Recognition of the ferredoxin CadC by a nanobody

The site on CadC, the putative ferredoxin component of the Sphingomonadaceae Rieske oxygenase CadABCD, posed a problem of mixed chemistry. Exposed hydrophobic side chains lay among carboxylates, so a binder had to cover the former without stranding the latter away from water or polar partners.

Target sequence: MSISADDAASWHPITRSELIPEGEIFAATFGDREIAVYNVSGTFYATSNICTHAFALLSDGWLEDCVVECPLHNARFDVRDGAALASPAEGSLQCYPVRVADGVVEVSF

Starting nanobody: EVQLLESGGGLVQAGDSLRLSCAASGRTSNIRSMGWFRQAPGKEREFVAAIFIRSGITYYADSVKGRFTISRDNAKNTVYLQMNSLKPEDTAIYYCAALAVIRDRRSRRPIYLEYWGQGTQVTVSS

Here is the predicted structure of the unmutated complex.
Amino acid sequence: MSISADDAASWHPITRSELIPEGEIFAATFGDREIAVYNVSGTFYATSNICTHAFALLSDGWLEDCVVECPLHNARFDVRDGAALASPAEGSLQCYPVRVADGVVEVSF
Amino acid sequence: EVQLLESGGGLVQAGDSLRLSCAASGRTSNIRSMGWFRQAPGKEREFVAAIFIRSGITYYADSVKGRFTISRDNAKNTVYLQMNSLKPEDTAIYYCAALAVIRDRRSRRPIYLEYWGQGTQVTVSS
Repeated sequence: MSISADDAASWHPITRSELIPEGEIFAATFGDREIAVYNVSGTFYATSNICTHAFALLSDGWLEDCVVECPLHNARFDVRDGAALASPAEGSLQCYPVRVADGVVEVSF
Repeated sequence: EVQLLESGGGLVQAGDSLRLSCAASGRTSNIRSMGWFRQAPGKEREFVAAIFIRSGITYYADSVKGRFTISRDNAKNTVYLQMNSLKPEDTAIYYCAALAVIRDRRSRRPIYLEYWGQGTQVTVSS
């Protein structure tokens, strides 16, 4: 198997996959990064945990299918690609690659 | 209901330091983040710094990063803004803000309640 750019990236353990139930958002902190990890029907995604309006955490919000709603001003984003879906959301969320290795959810950055 | 009381503003010279305080009282158990915003005359209110209560992570506007430090006294529900190397462009009314999470009874979704202090004036003369 050839080494790709993704294989050269650092993978950081978040938590065990069973500790992020379906439909839940898990908040993780690495240095000055706030990262949200989402369980969408058994598939995990990760974005910045900071709503683009700052001051607010997406992990305090609501996940419905692949759409997270920020609890401040109801901004909505697709967690799969970070895309803003409707006003007042602007811009897009930073996304992070996610994998599950030996039952542990890991994100790359 | 949450009440925020700012203190520590004043008139200083460029290069000086000031420390602002914001004490939260009332129903503080649901507070998720606290922070500082500022508004200069004729300008829109802008974000300065925030601290997320559970993680302790801090976040800063680029214009103040490296000069300002937000911190929190866990025992007293108080956040501080240490402002070093002050510049005339830091002149503004500084507002403490807090976000508390509740669940909306109808939708059952979490929502933030925003609380704001009355503001404290910081003036930096050259």

Numbering is sequential along each chain and follows no antibody convention. All structures and binding changes described here were computed from modelled interfaces, and none was measured.

At the start, the nanobody's S33, F37, A50, F52, A97 and L99 surrounded the target's F55. Its CDR2 reached the target's E34, while CDR1 and CDR3 approached the target's D60. Each step altered the best design so far and was compared with it.

1. Given S33→G/Y112→F, predicted binding dropped sharply. S33 in CDR1 had rested against the target's F55 and hydrogen-bonded to its backbone. Y112 in CDR3 had hydrogen-bonded to the target's L57, D60 and P71, besides touching A56 and L72. Both changes removed a hydroxyl, but the variant could not be placed reliably, and neither could be blamed alone. The pair was discarded.

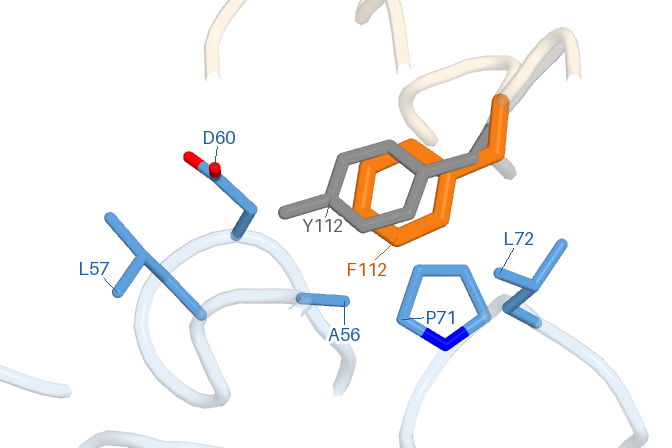
Y112→F beside the target's A56, L57, D60, P71 and L72, with the old side chain gray, the new one orange and target residues blue. Here and below, any dashes link polar atoms that lie close in one sampled model; the text follows the consensus of the predictions, so the two can differ.

2. The binder was changed by R103→K in CDR3, with no net effect on predicted binding. Neither arginine nor lysine held a steady contact with the target in these models. The exchange preserved the positive charge and apparently disturbed little, and R103 was retained.

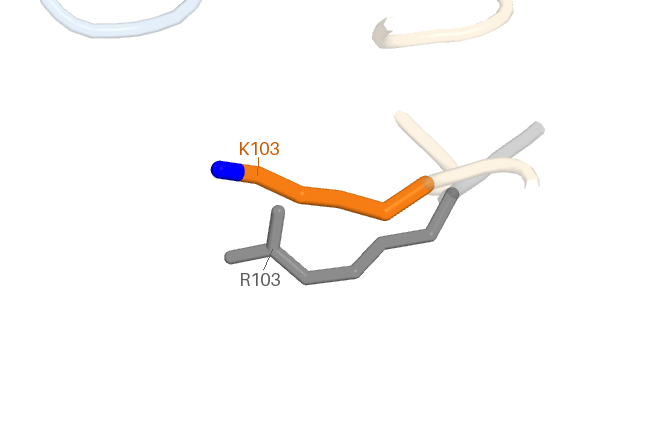
R103→K, with the old binder laid onto the new pose and no target residue near enough to draw.

3. Compared with the best design so far, P110→M was computed to be about equivalent. The CDR3 proline had lain against the target's G61, whereas methionine leaned on the neighboring D60. One nonpolar side chain seemed able to stand in for another here, though without benefit, so proline stayed.

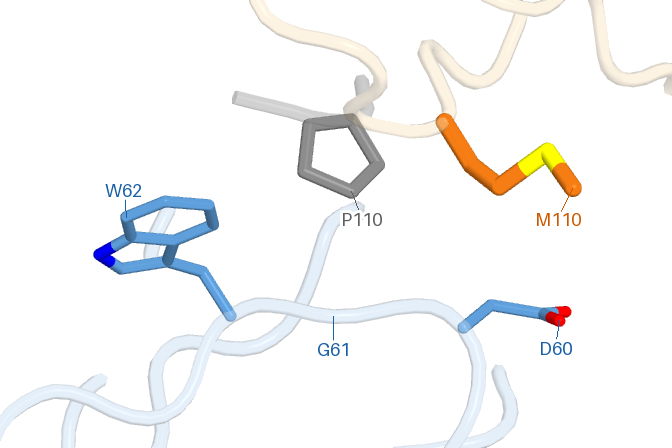
P110→M near the target's D60, G61 and W62.

4. What F52→Y/A97→H did to predicted binding was reduce it. F52 in CDR2 had covered the target's F55, A56 and L57, and A97 in CDR3 had also touched F55. Both replacements added size and polarity around a hydrophobic ring, which may have crowded it. No dependable pose emerged to separate their effects, and neither was kept.

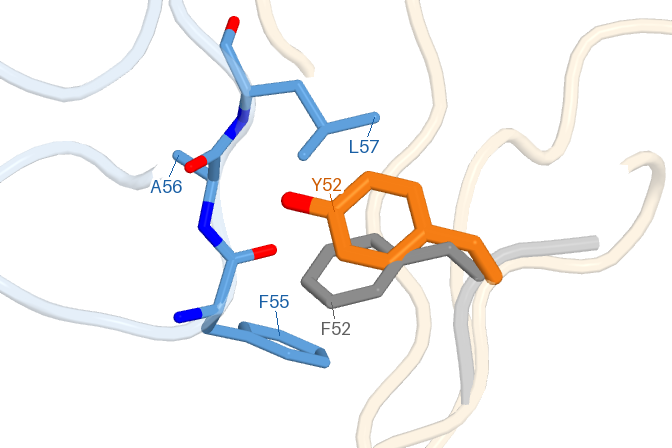
F52→Y by the target's F55, A56 and L57, with the variant laid onto the earlier design's pose.

5. I57→E/Y112→R was expected to weaken the complex greatly. I57 in CDR2 had rested on the target's T29 and E34, so glutamate risked placing one carboxylate against another. Arginine put a charge where Y112 had met the target's A56, P71 and L72, as well as D60. With the binding mode unresolved, either could have been responsible, and both were dropped.

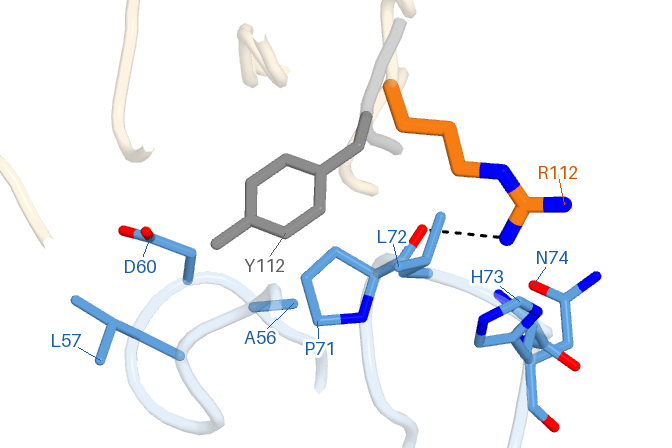
Y112→R among the target's A56, L57, D60, P71, L72, H73 and N74.

6. With I57→Q alone, predicted binding rose. Glutamine gave up isoleucine's contact with the target's T29, stayed against E34 and formed a hydrogen bond to the backbone of G31. A neutral amide appeared to suit this polar edge better than a hydrocarbon. CDR3 also adjusted: Y112 gained the target's G61 but lost A56 and its bond to L57, while the binder's L99 left the target's L72. Q57 was carried forward.

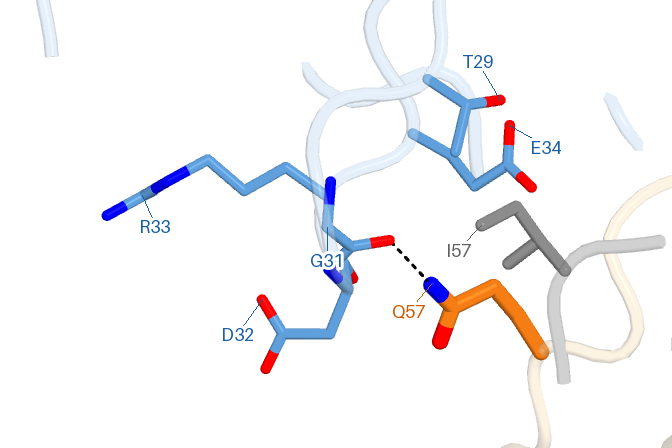
I57→Q beside the target's T29, G31, D32, R33 and E34.

7. The binder was next changed by R108→Q, and predicted binding was impaired. This CDR3 arginine had only grazed the target's W62, and glutamine made no lasting contact. Meanwhile, the binder's L99 and Y112 reverted to the contacts they had made before step 6. So faint a direct interaction did not explain the loss well, and the change was set aside.

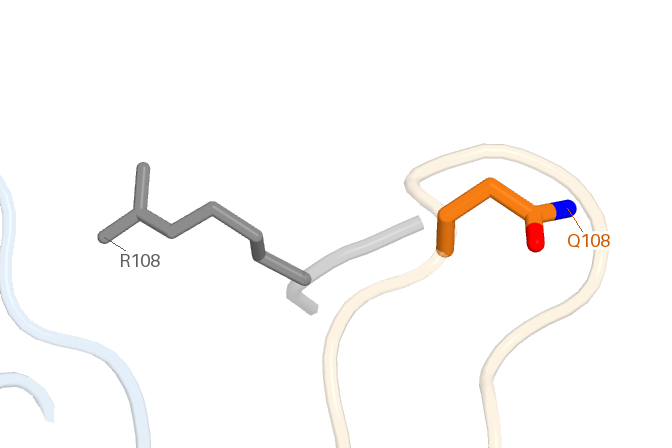
R108→Q, with the old binder laid onto the new pose and no target residue within drawing range.

8. Against the best design so far, F52→V/R103→I was modelled as far weaker. F52 had spanned the target's I50, F55, A56 and L57, a surface that valine was probably too short to cover. R103 by now hydrogen-bonded to the backbone of the target's D60, which an isoleucine side chain could not do. The variant had no trustworthy pose, and the pair was rejected with its separate costs unknown.

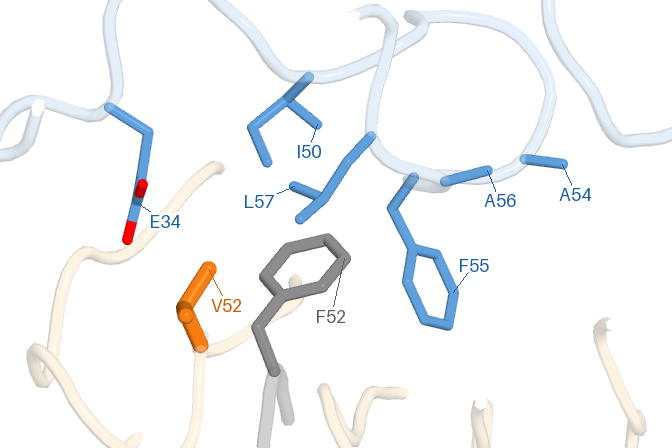
F52→V facing the target's E34, I50, A54, F55, A56 and L57.

9. The effect of V101→E on predicted binding was to reduce it steeply. V101 in CDR3 had sat directly against the target's D60. Glutamate would have brought like charges together there, making repulsion a plausible cause, although the variant's position on the target was too uncertain to confirm it. Valine remained.

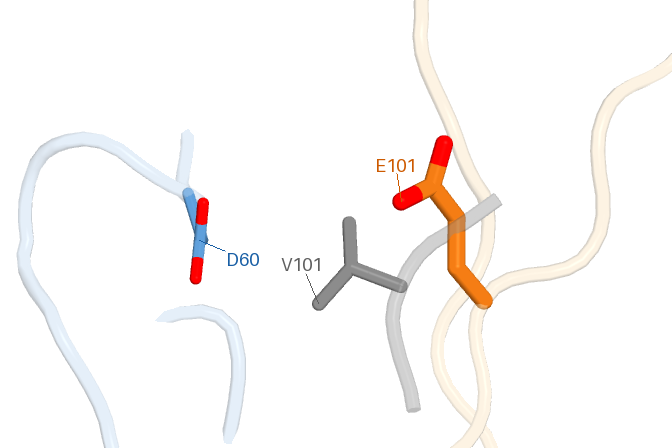
V101→E next to the target's D60.

10. P110→R was expected to weaken the complex severely. In the current design the proline lay against the target's W62, and the arginine variant could not be positioned with confidence. Methionine had been tolerated earlier, so losing the proline ring seemed an insufficient explanation. The bulky, charged side chain more likely fitted poorly, despite the acidic target residues nearby. P110 was kept.

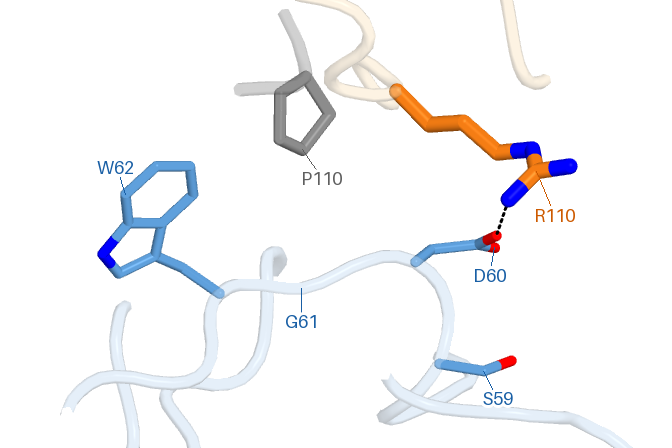
P110→R near the target's S59, D60, G61 and W62.

11. Given Q57→N/R108→G, predicted binding increased. The shorter amide preserved the hydrogen bond to the backbone of the target's G31, added one to E34 and touched D32. Glycine, like the arginine before it, only brushed the target's W62. The new contacts suggested a better fit at position 57, but glycine might also have relaxed CDR3, and neither change was tested alone. Both were carried forward.

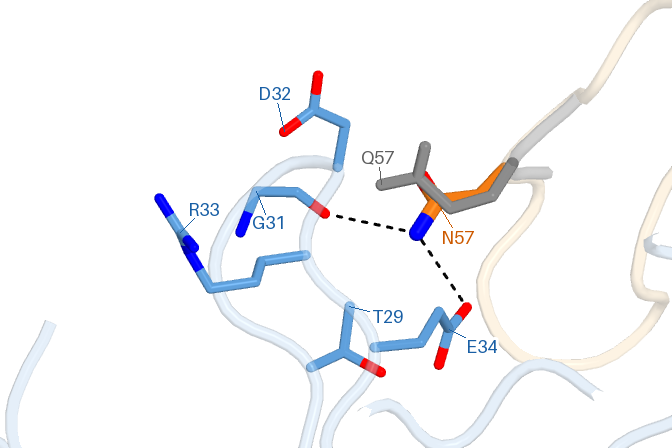
Q57→N beside the target's T29, G31, D32, R33 and E34.

12. The change R32→H in CDR1 led to a predicted impairment of binding. Arginine had lain against the target's D60 and formed a salt bridge with it. Histidine maintained the contact but offered only a hydrogen bond. Because histidine is mostly uncharged at neutral pH, the loss of the ion pair was the likely cost. R32 stayed.

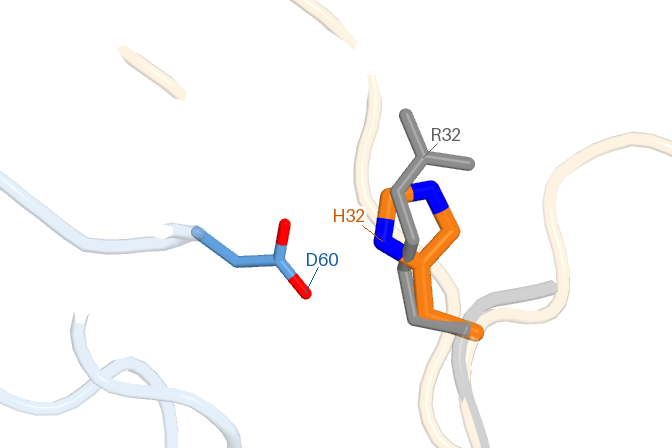
R32→H facing the target's D60.

13. Relative to the best design so far, G35→W/Y112→D was computed to be much weaker. G35 in CDR1 had just reached the target's F55, and tryptophan may have filled space that the ring needed. Y112, now lying on the target's G61 and P71, was replaced by a carboxylate close to D60 and E69. No reliable pose distinguished crowding from repulsion, and neither change was adopted.

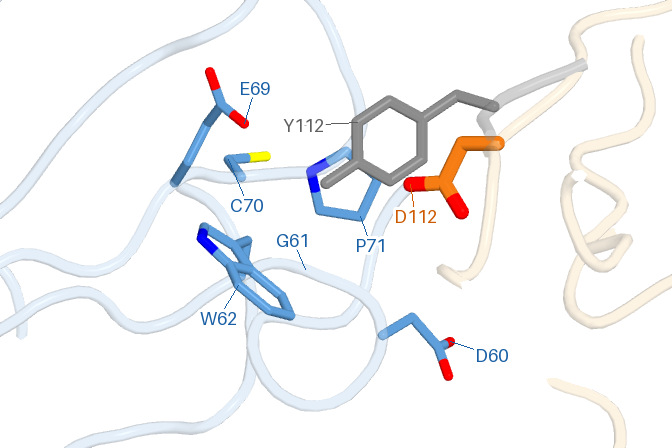
Y112→D near the target's D60, G61, W62, E69, C70 and P71, with the variant laid onto the earlier design's pose.

14. What Y112→P did to predicted binding was improve it. Proline gave up the target's G61 but stayed against P71. The binder's P110 now reached P71 too, and its L99 regained the target's L72. A compact, rigid residue may have let CDR3 settle more closely on this nonpolar patch. The tyrosine was thus dispensable in this design, a caution against attributing the earlier paired losses simply to its removal. P112 was carried forward.

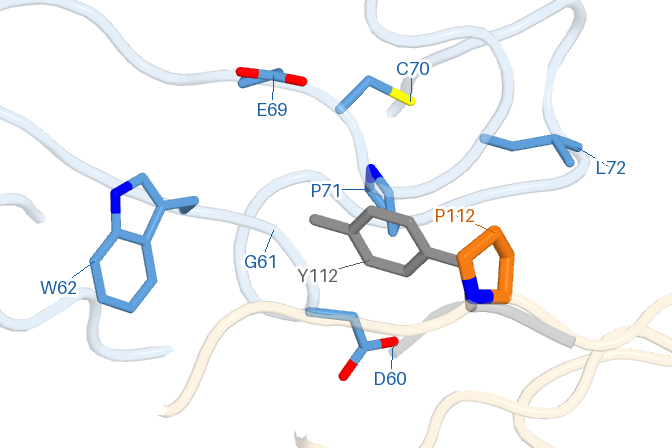
Y112→P near the target's D60, G61, W62, E69, C70, P71 and L72.

15. R32→K was expected to leave the complex essentially unchanged. Lysine reproduced both the close contact and the salt bridge with the target's D60. Taken with the histidine result, this suggested that a positive charge within reach mattered more than the guanidinium group itself. With nothing gained, arginine was retained.

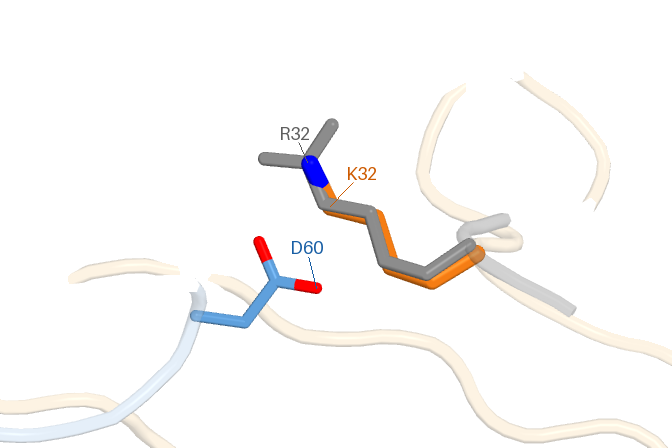
R32→K facing the target's D60.

16. With I102→R, predicted binding stayed level. Neither side chain at this CDR3 position made a persistent contact with the target. The added charge apparently found no partner, even on an acidic protein, and isoleucine was kept.

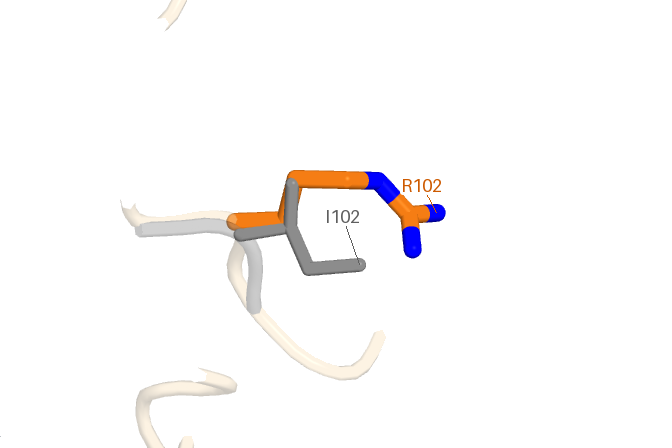
I102→R, with no target residue close enough to be shown.

The best design overall was that of step 14, which differed from the start by I57→N/R108→G/Y112→P. It was predicted to bind far better than the starting nanobody, although confidence in its modelled interface was only moderate.

Final nanobody: EVQLLESGGGLVQAGDSLRLSCAASGRTSNIRSMGWFRQAPGKEREFVAAIFIRSGNTYYADSVKGRFTISRDNAKNTVYLQMNSLKPEDTAIYYCAALAVIRDRRSGRPIPLEYWGQGTQVTVSS

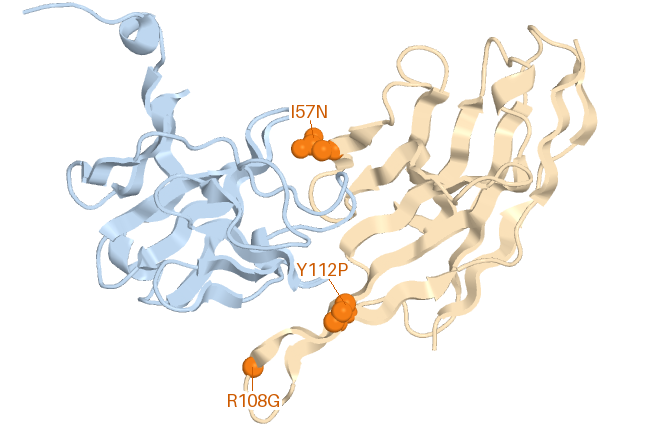
The whole final complex, with the target pale blue, the binder pale orange and the side chains that differ from the start as orange spheres.

For this target, the predictions favored a snug, largely nonpolar enclosure for F55. The binder supplied it with F37, A50, A97, L99 and the broad aromatic face of F52, while S33 hydrogen-bonded to the backbone. The binder's Y59 extended this cover over the target's I50 and A54. Changes to the enclosure fared poorly, although each came with a second change. The target's P71 and L72 were best served by nonpolar CDR3 residues, namely L99, P110 and the compact P112.

Around these patches, the predictions favored specifically placed polar partners. The target's D60 called for arginine or lysine at binder position 32, with uncharged V101 alongside and R103 bonding to the backbone. The binder's R109 paired with the target's E64. A neutral amide at binder position 57 suited the edge formed by the target's G31 and E34, with the binder's S55 also bonding to E34. The models argued against a carboxylate at binder position 101, histidine at 32, arginine at 110 and glutamine at 108, and they gave no reward for a positive charge that reached no partner.